A binder for this site on a Campylobacter formyltransferase family protein had to satisfy two kinds of chemistry at once: an exposed strand edge offering backbone hydrogen bonds, and an adjoining nonpolar surface bordered by charged and polar loop residues. All structures and effects on binding described here were predicted by computation, and none was measured.

Target sequence: MAKILYLGVQSELIKFLENDGNSVVCTTDKIDENFILNQKFDFLISYRYKFILPQEILRHFKNSAVNLHTSLLPFNKGSDPNFWSFVEGTPNGVSIHYMTEKLDKGDIIAQQMIIFDAKNHSFESSYAVLQESIKLLFKQNWTSIKAKICSKIPQSTLWDGKGTYHKSSDKDRLTPFLTNGWTTNVAEFLENLKKHNIIKKPNLTQDKE

Starting minibinder, 69 residues: MSESKKSYREILIRNFEELREQFREYREFEEELGGGSDNPAGIDLEDIEKMTDEEFDAFLERYGIKVVI

This is the structural model for those sequences.
Amino acid sequence: MAKILYLGVQSELIKFLENDGNSVVCTTDKIDENFILNQKFDFLISYRYKFILPQEILRHFKNSAVNLHTSLLPFNKGSDPNFWSFVEGTPNGVSIHYMTEKLDKGDIIAQQMIIFDAKNHSFESSYAVLQESIKLLFKQNWTSIKAKICSKIPQSTLWDGKGTYHKSSDKDRLTPFLTNGWTTNVAEFLENLKKHNIIKKPNLTQDKE
Amino acid sequence: MSESKKSYREILIRNFEELREQFREYREFEEELGGGSDNPAGIDLEDIEKMTDEEFDAFLERYGIKVVI
Repeated sequence: MAKILYLGVQSELIKFLENDGNSVVCTTDKIDENFILNQKFDFLISYRYKFILPQEILRHFKNSAVNLHTSLLPFNKGSDPNFWSFVEGTPNGVSIHYMTEKLDKGDIIAQQMIIFDAKNHSFESSYAVLQESIKLLFKQNWTSIKAKICSKIPQSTLWDGKGTYHKSSDKDRLTPFLTNGWTTNVAEFLENLKKHNIIKKPNLTQDKE
Repeated sequence: MSESKKSYREILIRNFEELREQFREYREFEEELGGGSDNPAGIDLEDIEKMTDEEFDAFLERYGIKVVI
């Protein structure tokens, strides 16, 4: 039995963790170190949690704070990873990684690369696939994560350490082309960018050893 | 090769061709940063075309690739 801090949106993962015989405390709220000191947690699981955790919180979790991110890290750190994967033509997928105080930069536990046929998807429908995929990937890897025998792969060894990063406002000039919001067809959106001579270069990053 | 597996191969190959083009553009940008490969995943597209359905399924599992039509 472990005591688990679950940070982020409610999901089937909470019941999954409870059915594995764990005690789960969940919140979407910003937390501080006192929250951690008042309760002894064995694991921290983050899924769509909107705050960056500082080192004074993370130092309490030795190889036991993991984040579920819907990109193929090192690509698409930060905001709107599915959107940018299509717009910039970068690899898409889902990743489980150890948390650090730097957003989406910790060592990789597990990944699933996902390739879409853009003509058959909206941003919303592909997003839904990614959310189901990351939850499935977590369930498949939880036993090894809990036993602390899971993989721990530095991002600098993946894709020559090359990746991308975006903040939420980076999409602002492209949102007019989302003619049906997130239900806009991906292939139609990309064709409209081409017709308007919009060439989006990746926001390149480099992971170091 | 089954018709559904042919479609999956075509989608995968197209995506990797696009990735290669993006990495060529990255190389042009990165000459100042010490260069890189236009195939950093190390995947040979000609081998994908020649695979049996069983080999392709094993390839997808080995590289952790899921194709969603």

In the starting model, the binder's first helix lay across the site. Its F16 met target M113, L19 met target T90 and P91, and F23 met target F75 and W159. Near the binder's C-terminus, G64, K66 and V68 paired with the target backbone at M113, I115 and D117. Each design below was built on, and compared with, the best so far, called the incumbent. All substitutions were in the binder.

G64->V + V67->Y underperformed in silico. G64 had hydrogen-bonded to the backbone of target M113, while strand residue V67 only grazed target I115. The design could not be placed reliably on the target, so its contacts were unknown. A branched valine may have suited the turn into the strand poorly.

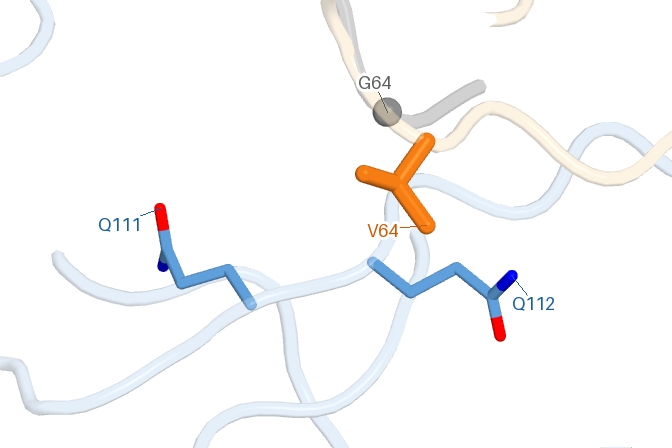
G64->V near target Q111 and Q112, with the old side chain gray, the new one orange and target residues blue. Here and below, any dashes link polar atoms that lie close in one sampled model; some don't hold up in repeat predictions, and the text doesn't count them.

I11->Y + L19->T was expected to hurt binding. These helix positions had contacted target D117 and the T90/P91 loop, respectively, and no dependable complex emerged after the change. Threonine, smaller and more polar than leucine, plausibly covered that loop less well.

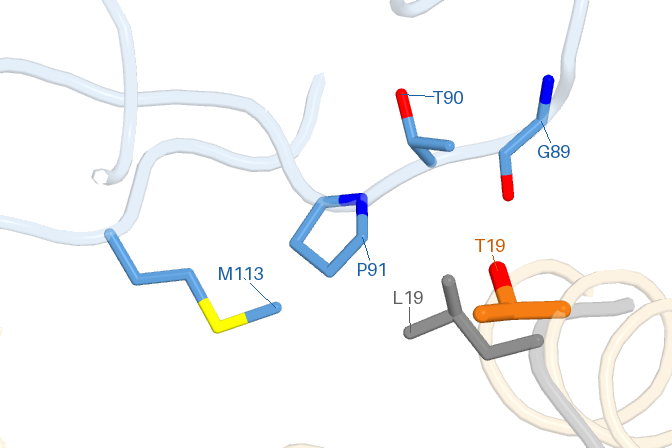
L19->T, overlaid on the incumbent's pose, with target G89, T90, P91 and M113.

F16->N + F23->V also fell below the incumbent computationally, and its binding mode was uncertain. It removed both helix rings that had rested on target M113, F75 and W159, probably sacrificing much buried nonpolar surface.

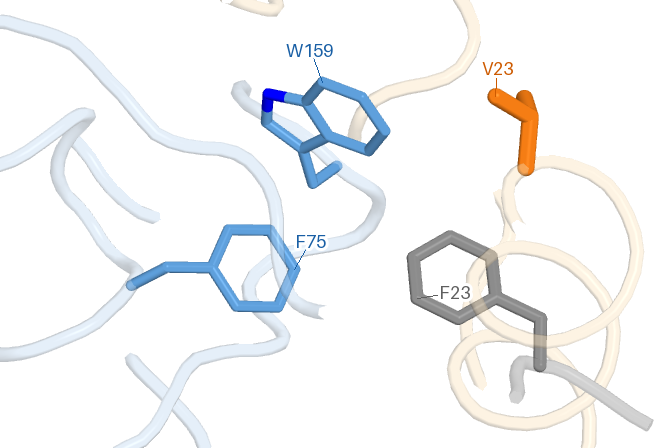
F23->V, overlaid on the incumbent's pose, with target F75 and W159.

I11->L + Q22->M outperformed the starting design in silico and became the incumbent. L11 kept the contact with target D117 and also reached I115 and F116. Q22 had touched target G89 and hydrogen-bonded to the E88 backbone, whereas M22 lay against target T90 and P202. Binder K66 also gained a hydrogen bond to target S133. Broader nonpolar contact may have outweighed the lost bond, although neither substitution was tested alone.

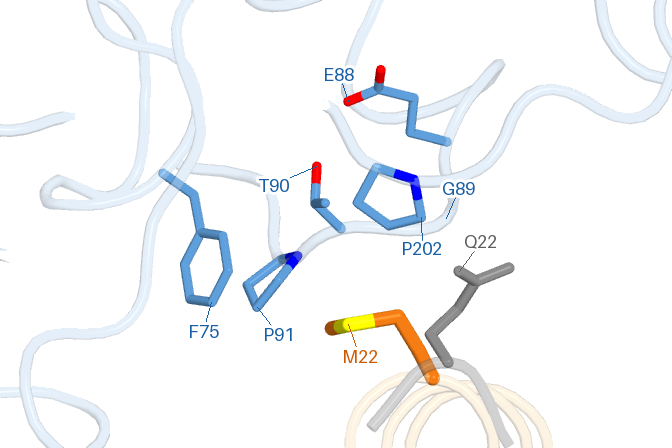
Q22->M among target F75, E88, G89, T90, P91 and P202.

M22->K + I65->W was predicted to hurt severely and yielded no trustworthy pose. Lysine put a charge where methionine had met target T90 and P202. Tryptophan may have been too bulky for the strand position where I65 had fitted against target M113 and I115.

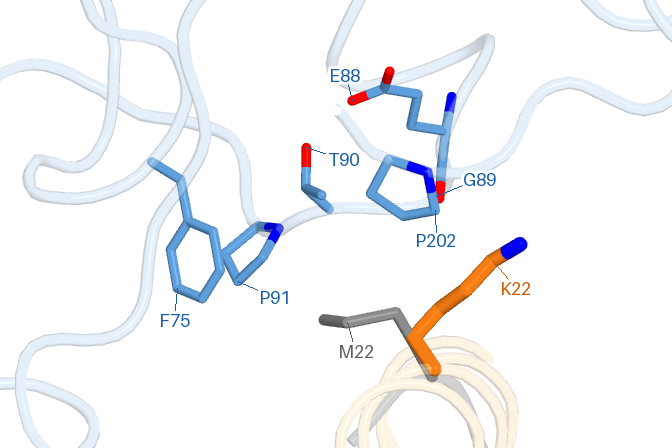
M22->K among target F75, E88, G89, T90, P91 and P202.

With L19->P + G64->E, the design underperformed in silico. P19 retained target P91 and reached W159 but lost T90, while E64 preserved the backbone bond to target M113. Binder N15, F16 and E18 picked up contacts, and L11 lost target I115 and F116. Proline lacks the amide hydrogen needed within a helix, so a distortion could explain this rearrangement.

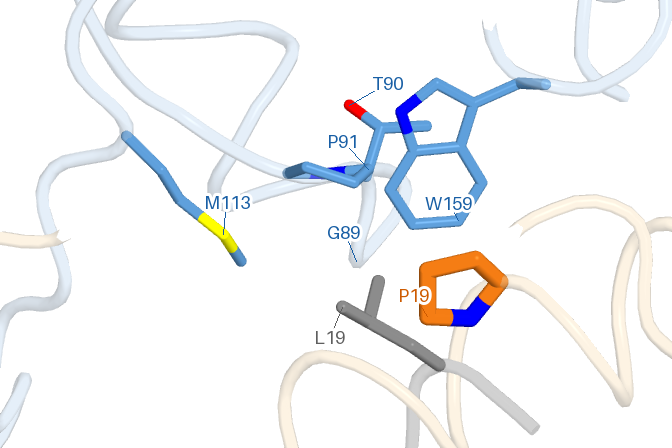
L19->P with target G89, T90, P91, M113 and W159.

I48->V + I69->L was expected to help and was carried forward. Loop position 48 had no persistent target contact with either residue. At the C-terminus, the backbone hydrogen bond of position 69 moved from target H121 to N120, and binder L19 additionally reached target W159. These small shifts did not clearly explain the gain.

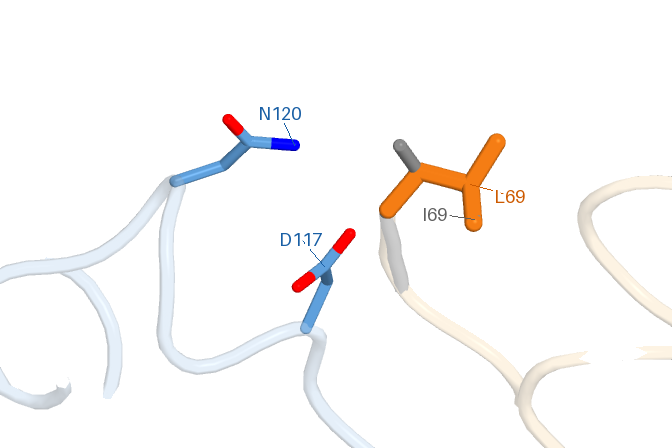
I69->L beside target D117 and N120.

M22->W + V68->Y did worse than the new incumbent in silico. W22 added target F75 and L204 to the P202 contact. Y68 kept its backbone bonds and its contact with target F116, adding I114 and V129. Binder G64 and V67 gained contacts too. The extra contact thus brought no predicted benefit, perhaps because the large rings were awkward to accommodate.

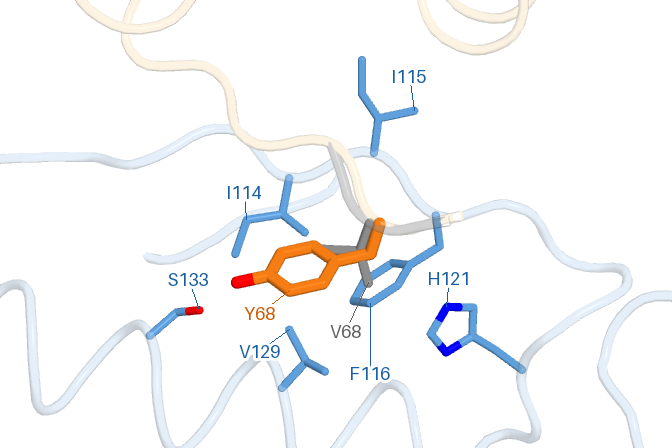
V68->Y with target I114, I115, F116, H121, V129 and S133.

For F16->L + Y26->M, the computed decline was large. L16 no longer held target M113, whereas M26, further along the helix, retained target L204 and added P202. The shorter reach of leucine was the likelier cause, though the lost tyrosine ring could have contributed.

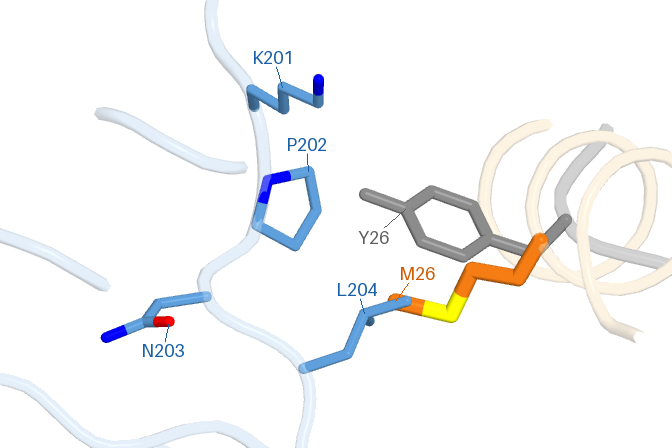
Y26->M with target K201, P202, N203 and L204.

Y26->F + I43->V made no appreciable difference in silico, and the incumbent was kept. F26 still met target L204 and also touched K162, while loop position 43 had no lasting target contact before or after. The tyrosine hydroxyl appeared dispensable in this setting.

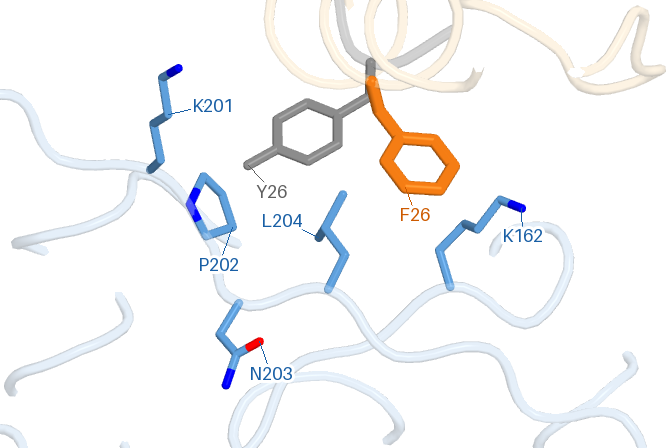
Y26->F with target K162, K201, P202, N203 and L204.

F23->Y + E25->S was expected to hurt. F23 had by then contacted target F75, W159 and K162, and tyrosine kept only the last two. S25 gave up a marginal contact between glutamate and target K201. The added hydroxyl may have been poorly suited to the nonpolar surface near F75, and losing an acid near a lysine may also have mattered.

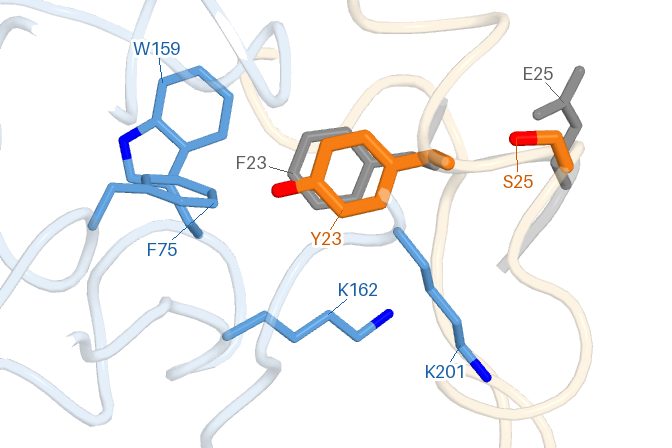
F23->Y + E25->S with target F75, W159, K162 and K201.

F16->L + L19->K underperformed by a wide margin in silico. L16 only brushed target M113. K19 contacted target G89, T90 and P91 and hydrogen-bonded to the G89 backbone, but lost W159. That bond evidently could not offset the combination of thinner nonpolar packing and a charge at the centre of the interface.

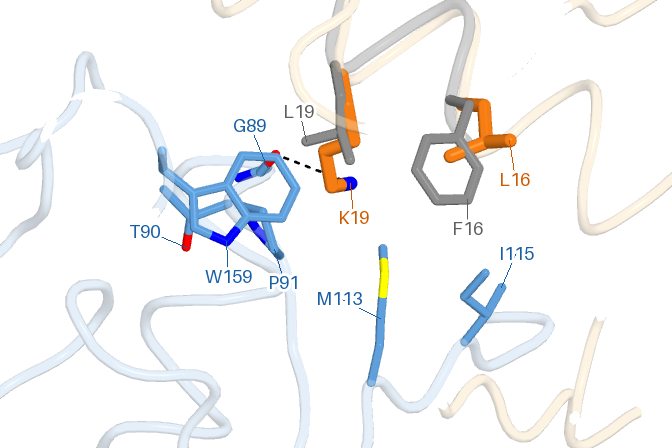
L19->K + F16->L with target G89, T90, P91, M113, I115 and W159.

A steep predicted loss also followed F23->L + E25->R. L23 lost target F75 and W159 and scarcely reached K162, while R25 made no sustained contact. Binder L19 let go of target T90, and new contacts from F29 and G64 did not compensate. Leucine probably underfilled the space left by the ring, and arginine may have been repelled by target K201.

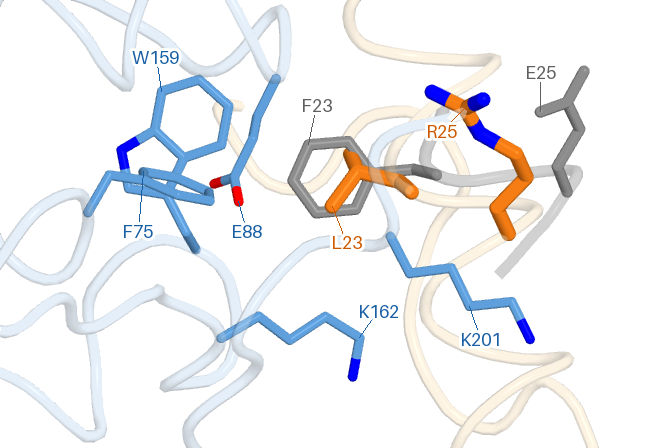
F23->L + E25->R with target F75, E88, W159, K162 and K201.

L19->E + F23->W was expected to hurt greatly, and the model found no reliable arrangement for it. Both replaced residues had contacted target W159. Glutamate would be costly to bury there, and tryptophan may have exceeded the room beside target F75.

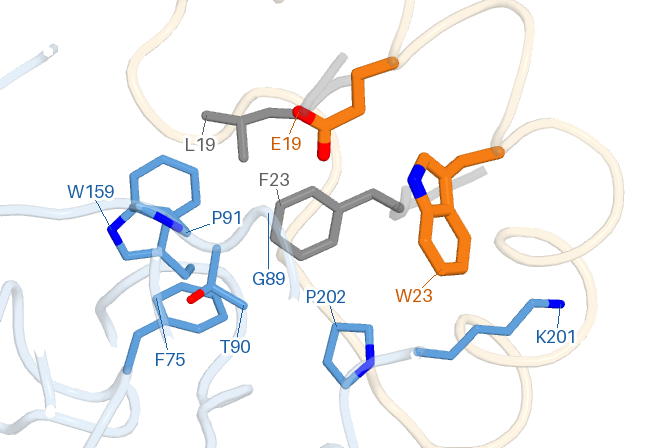
L19->E + F23->W, overlaid on the incumbent's pose, with target F75, G89, T90, P91, W159, K201 and P202.

R27->Q + V68->M underperformed in silico. Helix position 27 did not consistently meet the target in either form. M68 kept the backbone bonds to target I115 and D117 and the F116 contact, and added V129. The contacts did not explain the decline, though valine's preference for strands offered one possible reason.

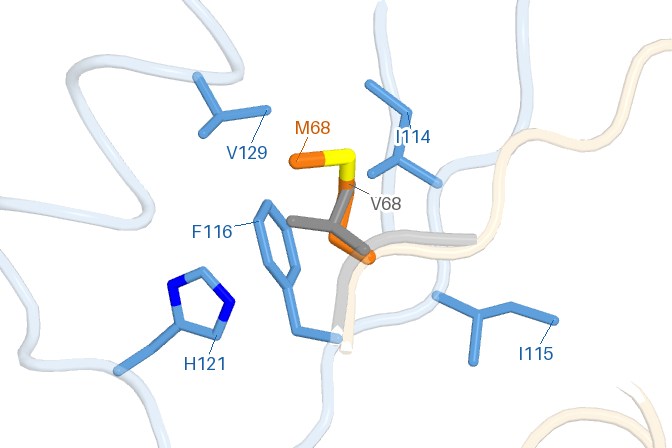
V68->M with target I114, I115, F116, H121 and V129.

L19->W + G64->N outperformed the incumbent in silico and replaced it. W19 retained target T90, P91 and W159, extended to M113 and I115, and hydrogen-bonded to the G89 backbone. N64 kept the backbone bond to target M113, lay against Q112, and added hydrogen bonds to Q112 and the Q111 backbone. The indole plausibly bridged loop and strand while supplying an uncharged donor, and asparagine suited the polar strand entrance. Their separate contributions were not resolved.

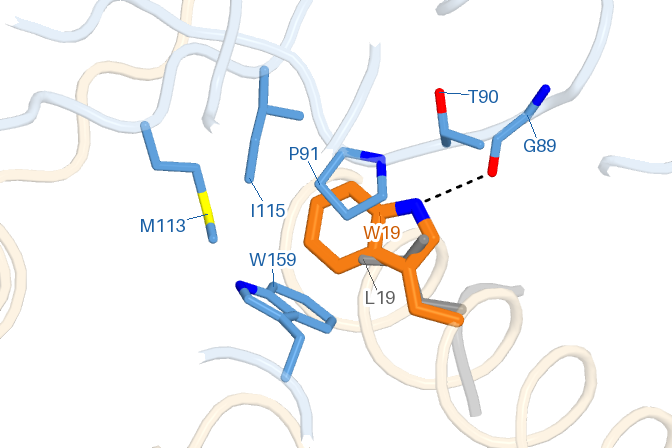
L19->W with target G89, T90, P91, M113, I115 and W159.

This design was the best overall, with a confidently modelled interface and far better predicted binding than the start. It carried I11->L + Q22->M + I48->V + I69->L + L19->W + G64->N.

Final sequence: MSESKKSYRELLIRNFEEWREMFREYREFEEELGGGSDNPAGIDLEDVEKMTDEEFDAFLERYNIKVVL

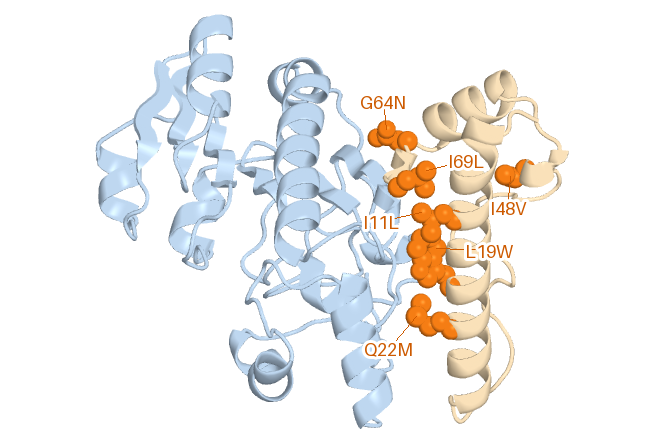
The final complex, with the target pale blue, the binder pale orange and side chains differing from the start as orange spheres.

The predictions favored a nonpolar helix face combined with an intact strand pairing, with the caveat that every substitution was tested alongside another. On the helix, they favored phenylalanine at binder position 16 against target M113 and at 23 against F75 and W159, with tryptophan at 19 spanning the G89–P91 loop, I115 and W159. Leucine at 11 met target I115, methionine at 22 met P202, and either tyrosine or phenylalanine served at 26 beside L204. At the rim, binder E25 formed a modelled salt bridge with target K201. Along the strand, the favored arrangement was asparagine at 64 near target Q111 and Q112, compact branched residues at 65 and 68, and backbone bonds from 64, 66 and 68 to target M113, I115 and D117. The predictions disfavored designs with smaller residues at 16, any tested replacement at 23, charge at 19 or 22, proline or threonine at 19, or extra bulk at 22, 65, 67 or 68, in some cases even when contacts increased.